# Mutating a nanobody against ribosomal protein uL23

The target is bacterial large ribosomal subunit protein uL23: MVAHDIIRRPIITEKSMDQVADRKYTFEVAKNANKIQIKKAVEEIFKVEVAKVTTINYSGKPKRQGVFVGKRADWKKAVVKLTESSKTIELFEA

The starting binder is a nanobody (VHH): QVQLQESGGGLVQAGGSLRLSCAASGNRSLLRFMGWYRQAPGKEREFVAAIDDDVITYYADSVKGRFTISRDNAKNTVYLQMNSLKPEDTAVYYCASFFKSYWGQGTQVTVSS

This is the structural model for those sequences.
Amino acid sequence: MVAHDIIRRPIITEKSMDQVADRKYTFEVAKNANKIQIKKAVEEIFKVEVAKVTTINYSGKPKRQGVFVGKRADWKKAVVKLTESSKTIELFEA
Amino acid sequence: QVQLQESGGGLVQAGGSLRLSCAASGNRSLLRFMGWYRQAPGKEREFVAAIDDDVITYYADSVKGRFTISRDNAKNTVYLQMNSLKPEDTAVYYCASFFKSYWGQGTQVTVSS
Repeated sequence: MVAHDIIRRPIITEKSMDQVADRKYTFEVAKNANKIQIKKAVEEIFKVEVAKVTTINYSGKPKRQGVFVGKRADWKKAVVKLTESSKTIELFEA
Repeated sequence: QVQLQESGGGLVQAGGSLRLSCAASGNRSLLRFMGWYRQAPGKEREFVAAIDDDVITYYADSVKGRFTISRDNAKNTVYLQMNSLKPEDTAVYYCASFFKSYWGQGTQVTVSS
């Protein structure tokens, strides 16, 4: 699995953006990725130093299609904290 | 690898509208989160708008309410509708993948008073 297959997208909410002041960044990640893989992927993509990775598994939400009830895919969230010496991740700045 | 091609720039009077397009090709995982940036003469490139693959949009404060970003996944194209244009919107506009690994060549937008 390559780094961009592990780190799928940033999760941008009021809460996650508040956490940027704490050097914490939140991503949707591949559900089968472990913390070591996530750390290496973030460091490779963003050229930063990761101190800690915290992951949270989520069940996909139910969806309906006529009389059949389906389920969206399960997904994993990662909160990545950078070391104090690391540069920050600039999610929007050029 | 990703290729990005902007189009739709031009000269317009203040209060006018333009629609920019960014045709994208290449690795789909690098195109999930796309954005527009702009650079005025003598200034640093700045964020304008971004859109994710769930069609959630993000805007710089200076363009909220006037600019709308959208995408057509079938055409693999991202759009920036610019309304109520002001002279201070004059810049070269760039399309970028969100991780900023890939940029287009830019399209000039000039807003005359």

The target site includes helix residues A3, H4, I45 and F46, strand residues R8 to P10, F27 and E28, and loop residues I7, I12 and E90 to A94. Numbering runs sequentially along each chain, without an antibody numbering scheme.

Every structure and effect described here is computed, not measured. Each candidate is compared with the baseline, the best design so far. The first baseline is the starting nanobody, which cannot be placed reliably on the target.

## Y58T

What happens when a small polar side chain replaces Y58 in the binder's CDR2? The tyrosine has no established contacts yet. The candidate ranks worse, and its placement is too uncertain to show why.

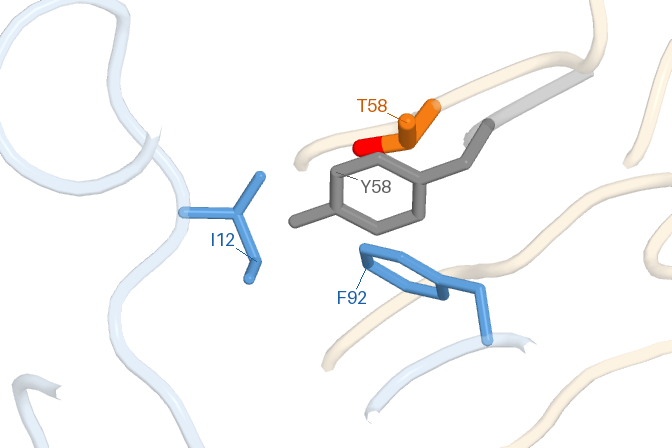
Y58T is shown with target I12 and F92, with the old side chain gray, the new one orange and target residues blue. The close-ups each come from a single predicted structure, whose polar contacts are dashed; the description keeps to bonds found in a majority of the models.

## R32D

How does a charge reversal in CDR1 fare? The partners of binder R32 are unknown at this stage. Predicted affinity is lower with aspartate, and no reliable pose emerges to explain it.

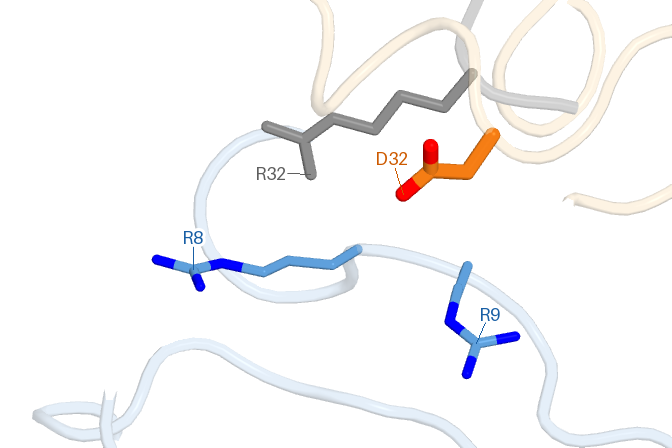
R32D is shown with target R8 and R9.

## Y58L

Can leucine, hydrophobic but not aromatic, stand in for binder Y58, whose contacts are still undefined? The result is a predicted loss. The binding mode stays unresolved.

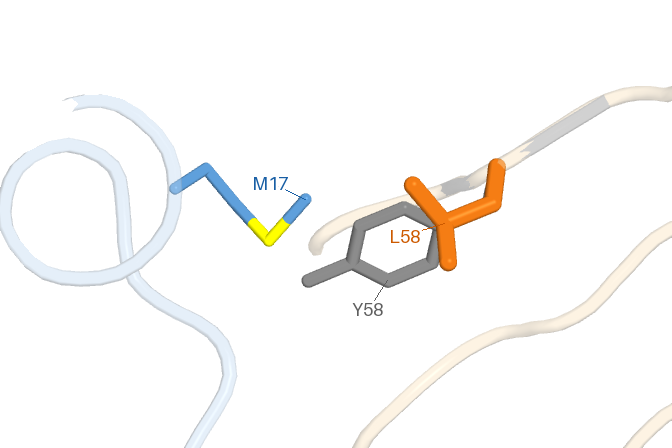
Y58L is shown with target M17, with the old binder laid onto the new pose.

## Y58I

What about isoleucine, which branches closer to the backbone, at the same unplaced position? Predicted binding is weaker, again without a trustworthy structure to interpret.

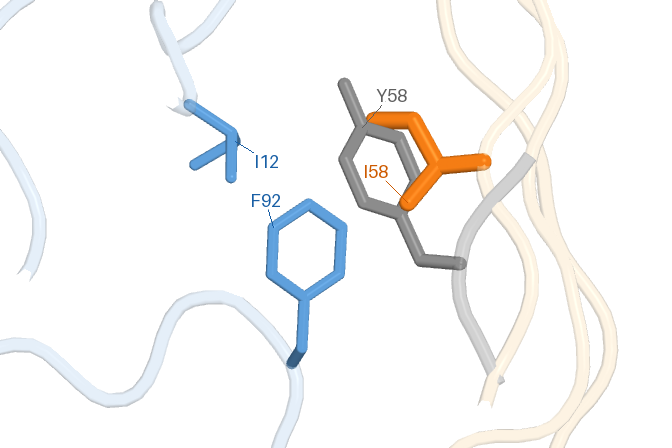
Y58I is shown with target I12 and F92.

## F99L

Does the binder's CDR3 need a ring at F99, which has no known partners so far? The leucine candidate ranks about the same and its pose remains uncertain. The starting design stays the baseline.

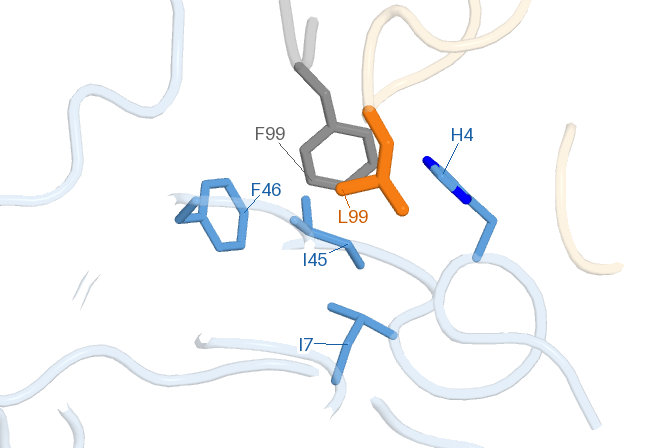
F99L is shown with target H4, I7, I45 and F46.

## F98Y

What does adding a hydroxyl to binder F98, also in CDR3 and without defined contacts, do? It is predicted to stabilize the complex, and F98Y becomes the baseline.

The nanobody now has a credible pose. Y98 rests against target H4 and I45 and hydrogen bonds to the backbone of I7. That bond, which a phenylalanine side chain cannot make, probably helps fix the loop in place.

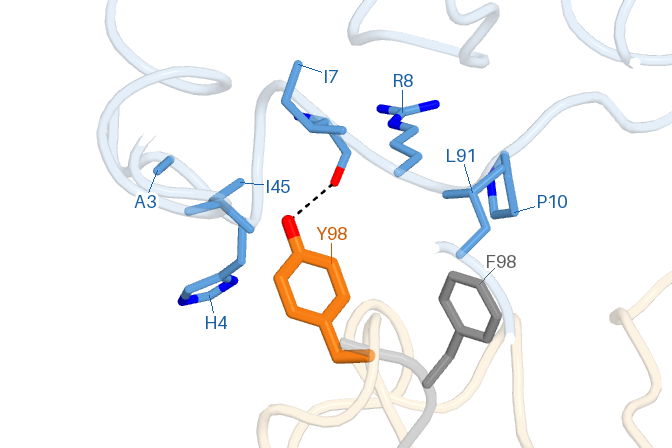
F98Y is shown with target residues including H4, I7 and I45.

## Y98H

Can another polar ring do the job of binder Y98, which touches target H4 and I45 and bonds to the I7 backbone? Predicted affinity is lower. Histidine keeps only the H4 contact, probably because it is too short to reach the other two partners.

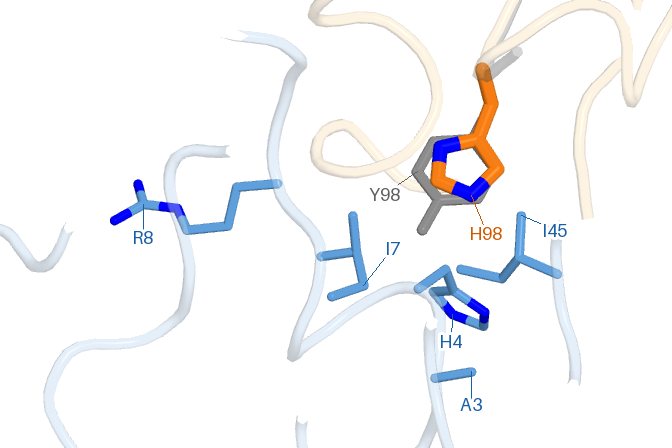
Y98H is shown with target residues including H4, I7 and I45.

## F99Y

How does a hydroxyl suit binder F99, which sits among target I7, R9, P10, F27, F46 and L91? The candidate ranks worse.

Y99 keeps P10, F46 and L91 and adds I45, but leaves I7, R9 and F27. Binder S29 gains a hydrogen bond to target D5, while Y98 loses its bond to I7. This largely nonpolar pocket seems to accommodate a hydroxyl poorly.

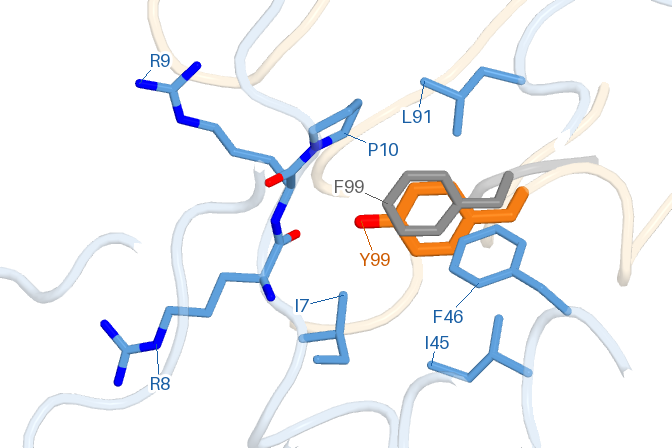
F99Y is shown with target residues including I7, P10, F46 and L91.

## R32Y

Binder R32 lies against target R8, bringing two positive charges together, so what does a neutral tyrosine do there? It gives a predicted loss. Y32 only grazes R8, which suggests that the lost contact matters more than any relief from repulsion.

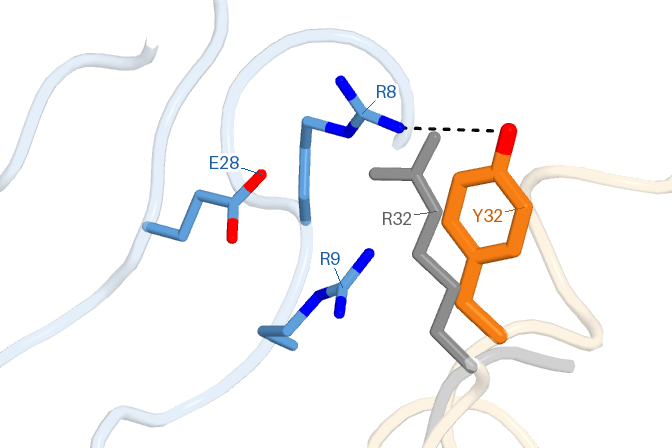
R32Y is shown with target R8, R9 and E28.

## Y58L with Y98 present

How does leucine fare now that binder Y58 is seen resting on target I12 and F92? Predicted binding is weaker. The pose becomes uncertain, perhaps because leucine cannot supply the broad, flat surface of a ring.

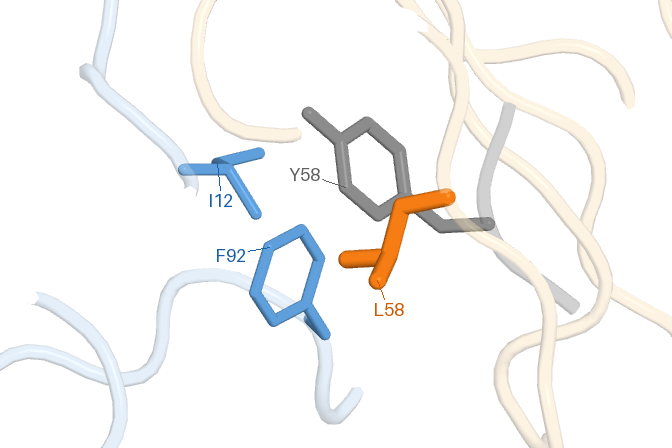
Y58L is shown with target I12 and F92.

## D53T

How much depends on the salt bridge between D53, in the binder's CDR2, and target R9? Predicted affinity is essentially unchanged, and the baseline stays.

T53 makes no lasting contact with the target, while binder S29 gains a hydrogen bond to target H4. The bridge may contribute little, or the new bond may offset its loss.

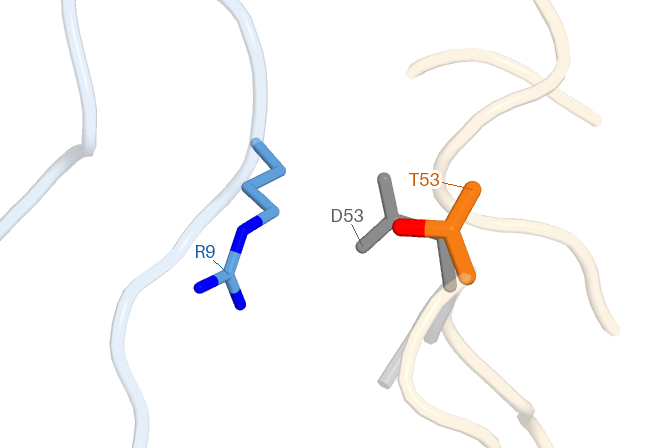
D53T is shown with target R9.

## K100L

K100 in the binder's CDR3 hydrogen bonds to the backbone of target E90 and E93 and lies along E93, so can a nonpolar side chain replace it? The mutation is predicted to destabilize the complex greatly.

No dependable pose remains. Leucine has neither lysine's hydrogen-bonding tip nor its positive charge, both of which likely suit this acidic end of the target.

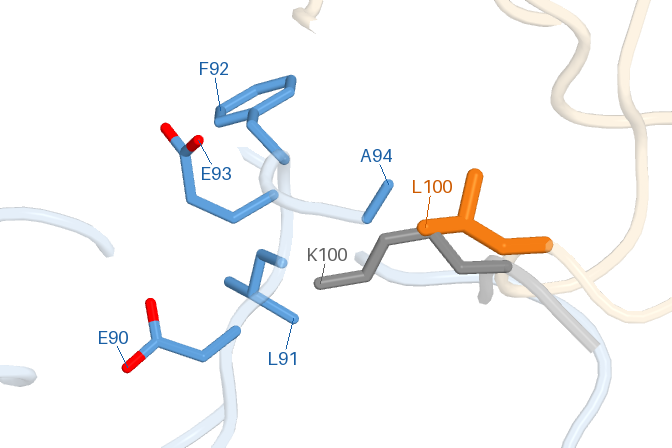
K100L is shown with target E90 to A94.

## Y58G

What if binder Y58, which contacts target I12 and F92, loses its side chain altogether? The candidate ranks far worse and cannot be placed with confidence. Glycine offers nothing to cover those hydrophobic residues and may also loosen the backbone.

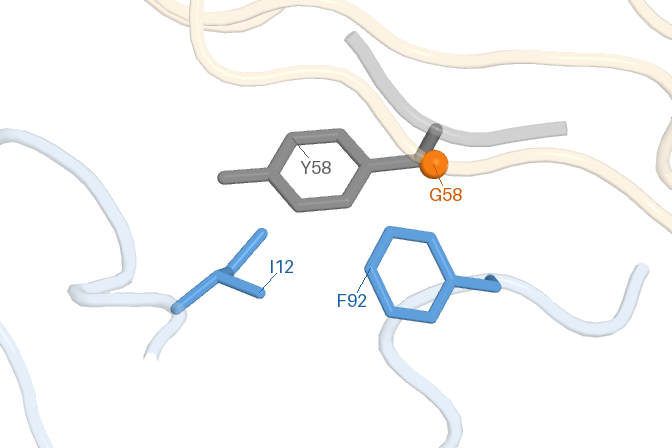
Y58G is shown with target I12 and F92.

## D52T

What does threonine do in place of CDR2 residue D52, which also forms a salt bridge with target R9? It brings a large predicted gain, and the baseline now carries D52T + F98Y.

T52 itself only brushes target R9, P10 and I12, but the interface shifts around it. Binder I56 gains contact with target I12 as Y58 leaves it, and framework F47 meets target E93. Binder R32 stops leaning on target R8 and approaches R9.

One plausible reading is that a charge fits poorly beside nonpolar P10 and I12, and that removing it lets the nanobody settle better. Binder D53 and D54 still pair with R9.

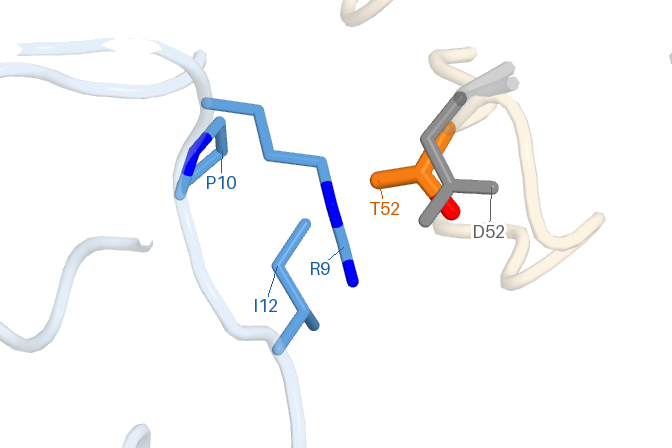
D52T is shown with target R9, P10 and I12.

## F99Y with T52 present

How does tyrosine fare in the shifted interface, where binder F99 still touches target I7, R9, P10, F27, F46 and L91? Predicted affinity is much lower.

As before, Y99 trades I7, R9 and F27 for I45. Binder R32 returns to target R8, giving up its contact with R9 and a salt bridge with E28, and binder I56 leaves target I12. Binder F33 picks up target I12 and L91. The hydroxyl appears to disturb the fit well beyond its own pocket.

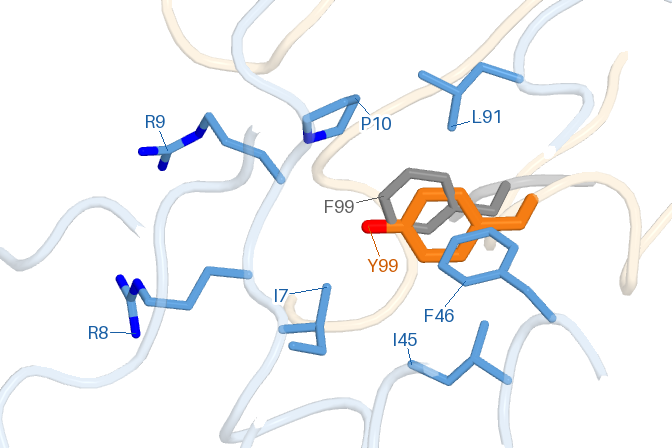
F99Y is shown with target residues including I7, R9, P10 and F46.

## I56V

Does it matter if CDR2 residue I56, which rests on target I12, is one carbon smaller? Predicted binding is about as strong, so the baseline keeps isoleucine. Valine still reaches I12, which suggests the extra carbon adds little.

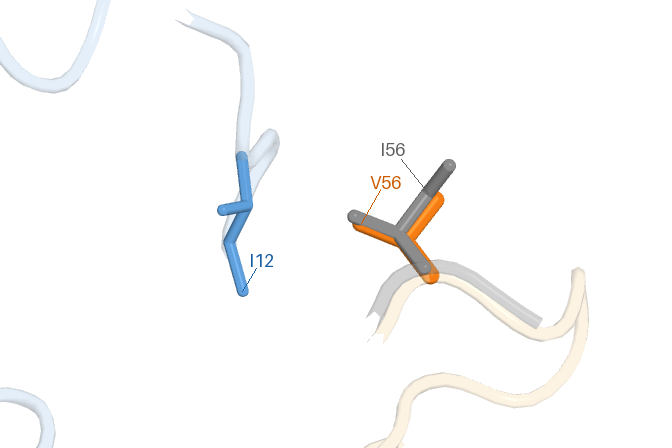
I56V is shown with target I12.

## F33D

What happens when an acid replaces CDR1 residue F33, which contacts target P10 and F92? The result is a large predicted loss.

D33 keeps P10 but loses F92, while binder Y58 picks up target M17. Placing a charge on a hydrophobic patch while removing an aromatic contact is the likely cost.

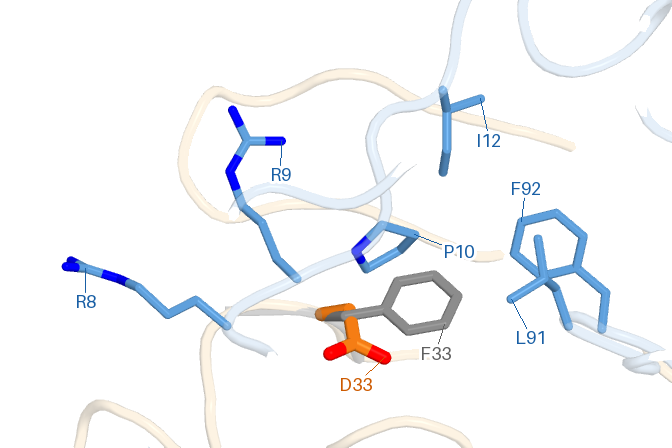
F33D is shown with target residues including P10 and F92.

## L30F

CDR1 residue L30 sits against target H4, so how does a larger, aromatic side chain do there? The candidate ranks worse. F30 touches the same histidine, and the contacts do not explain the difference.

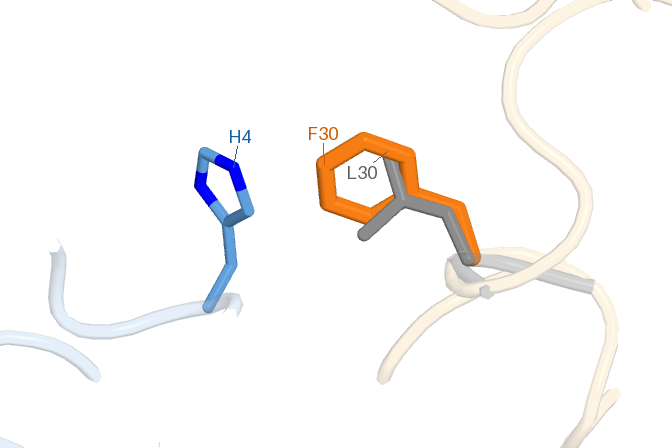
L30F is shown with target H4.

## Y98F

With T52 in place, what does removing the hydroxyl do to binder Y98, which touches target H4 and I45 and bonds to the I7 backbone? Predicted binding is much weaker.

F98 keeps both ring contacts but loses the hydrogen bond. Binder R32 moves from target R9 and E28 to R8, and binder F33 and Y58 both gain contact with target I12. The hydroxyl therefore seems to help set the position of the whole nanobody.

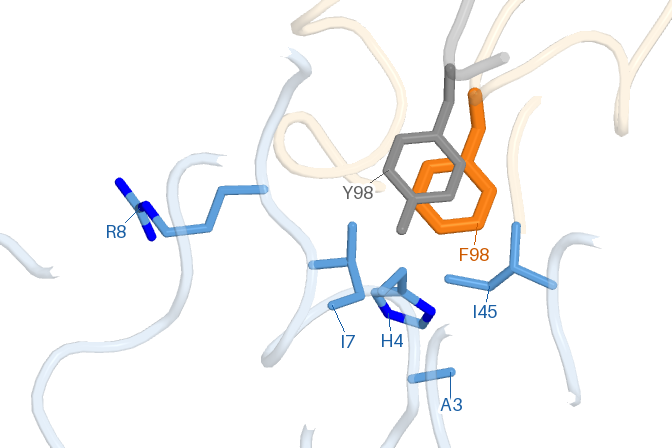
Y98F is shown with target residues including H4, I7 and I45.

## The resulting design

The best design carries D52T + F98Y. It ranks far better than the start, and its interface is predicted with confidence.

Its sequence is: QVQLQESGGGLVQAGGSLRLSCAASGNRSLLRFMGWYRQAPGKEREFVAAITDDVITYYADSVKGRFTISRDNAKNTVYLQMNSLKPEDTAVYYCASYFKSYWGQGTQVTVSS

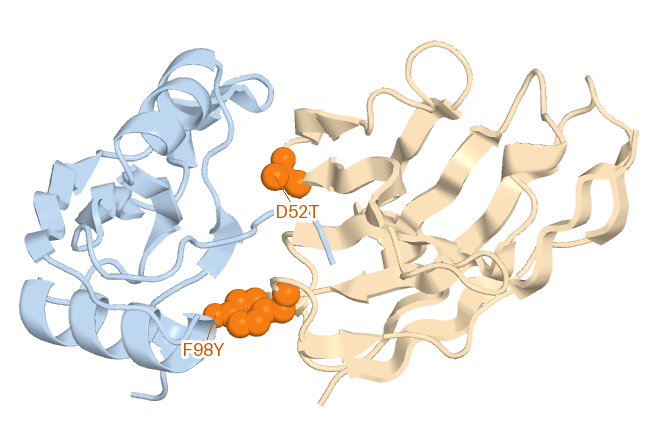
The whole complex is shown with the target pale blue, the binder pale orange and the side chains of D52T + F98Y as orange spheres.

## What this target wants from a binder

The predictions favor a CDR3 with three distinct anchors. Tyrosine at 98 covers target H4 and I45 and bonds to the I7 backbone. A nonpolar side chain at 99 fills the pocket around target P10, F27, F46 and L91; phenylalanine suits it, and leucine ties only before a pose is established. Lysine at 100 bonds to the backbone of target E90 and E93.

They also favor aromatic residues at binder positions 33 and 58, both against target F92. Binder Y37, F47 and A50 surround that residue too, though they are untested.

Near target R9, the predictions prefer neutral threonine to aspartate at binder position 52, even at the cost of a salt bridge. Arginine at 32, which pairs with target E28, is preferred despite the positive charges nearby. Threonine at 53 and valine at 56 are tolerated.

The changes predicted to weaken binding, and so to avoid, are a hydroxyl at 99, phenylalanine or histidine at 98, leucine at 100, an acid at 33, loss of the ring at 58, aspartate or tyrosine at 32, and phenylalanine at 30.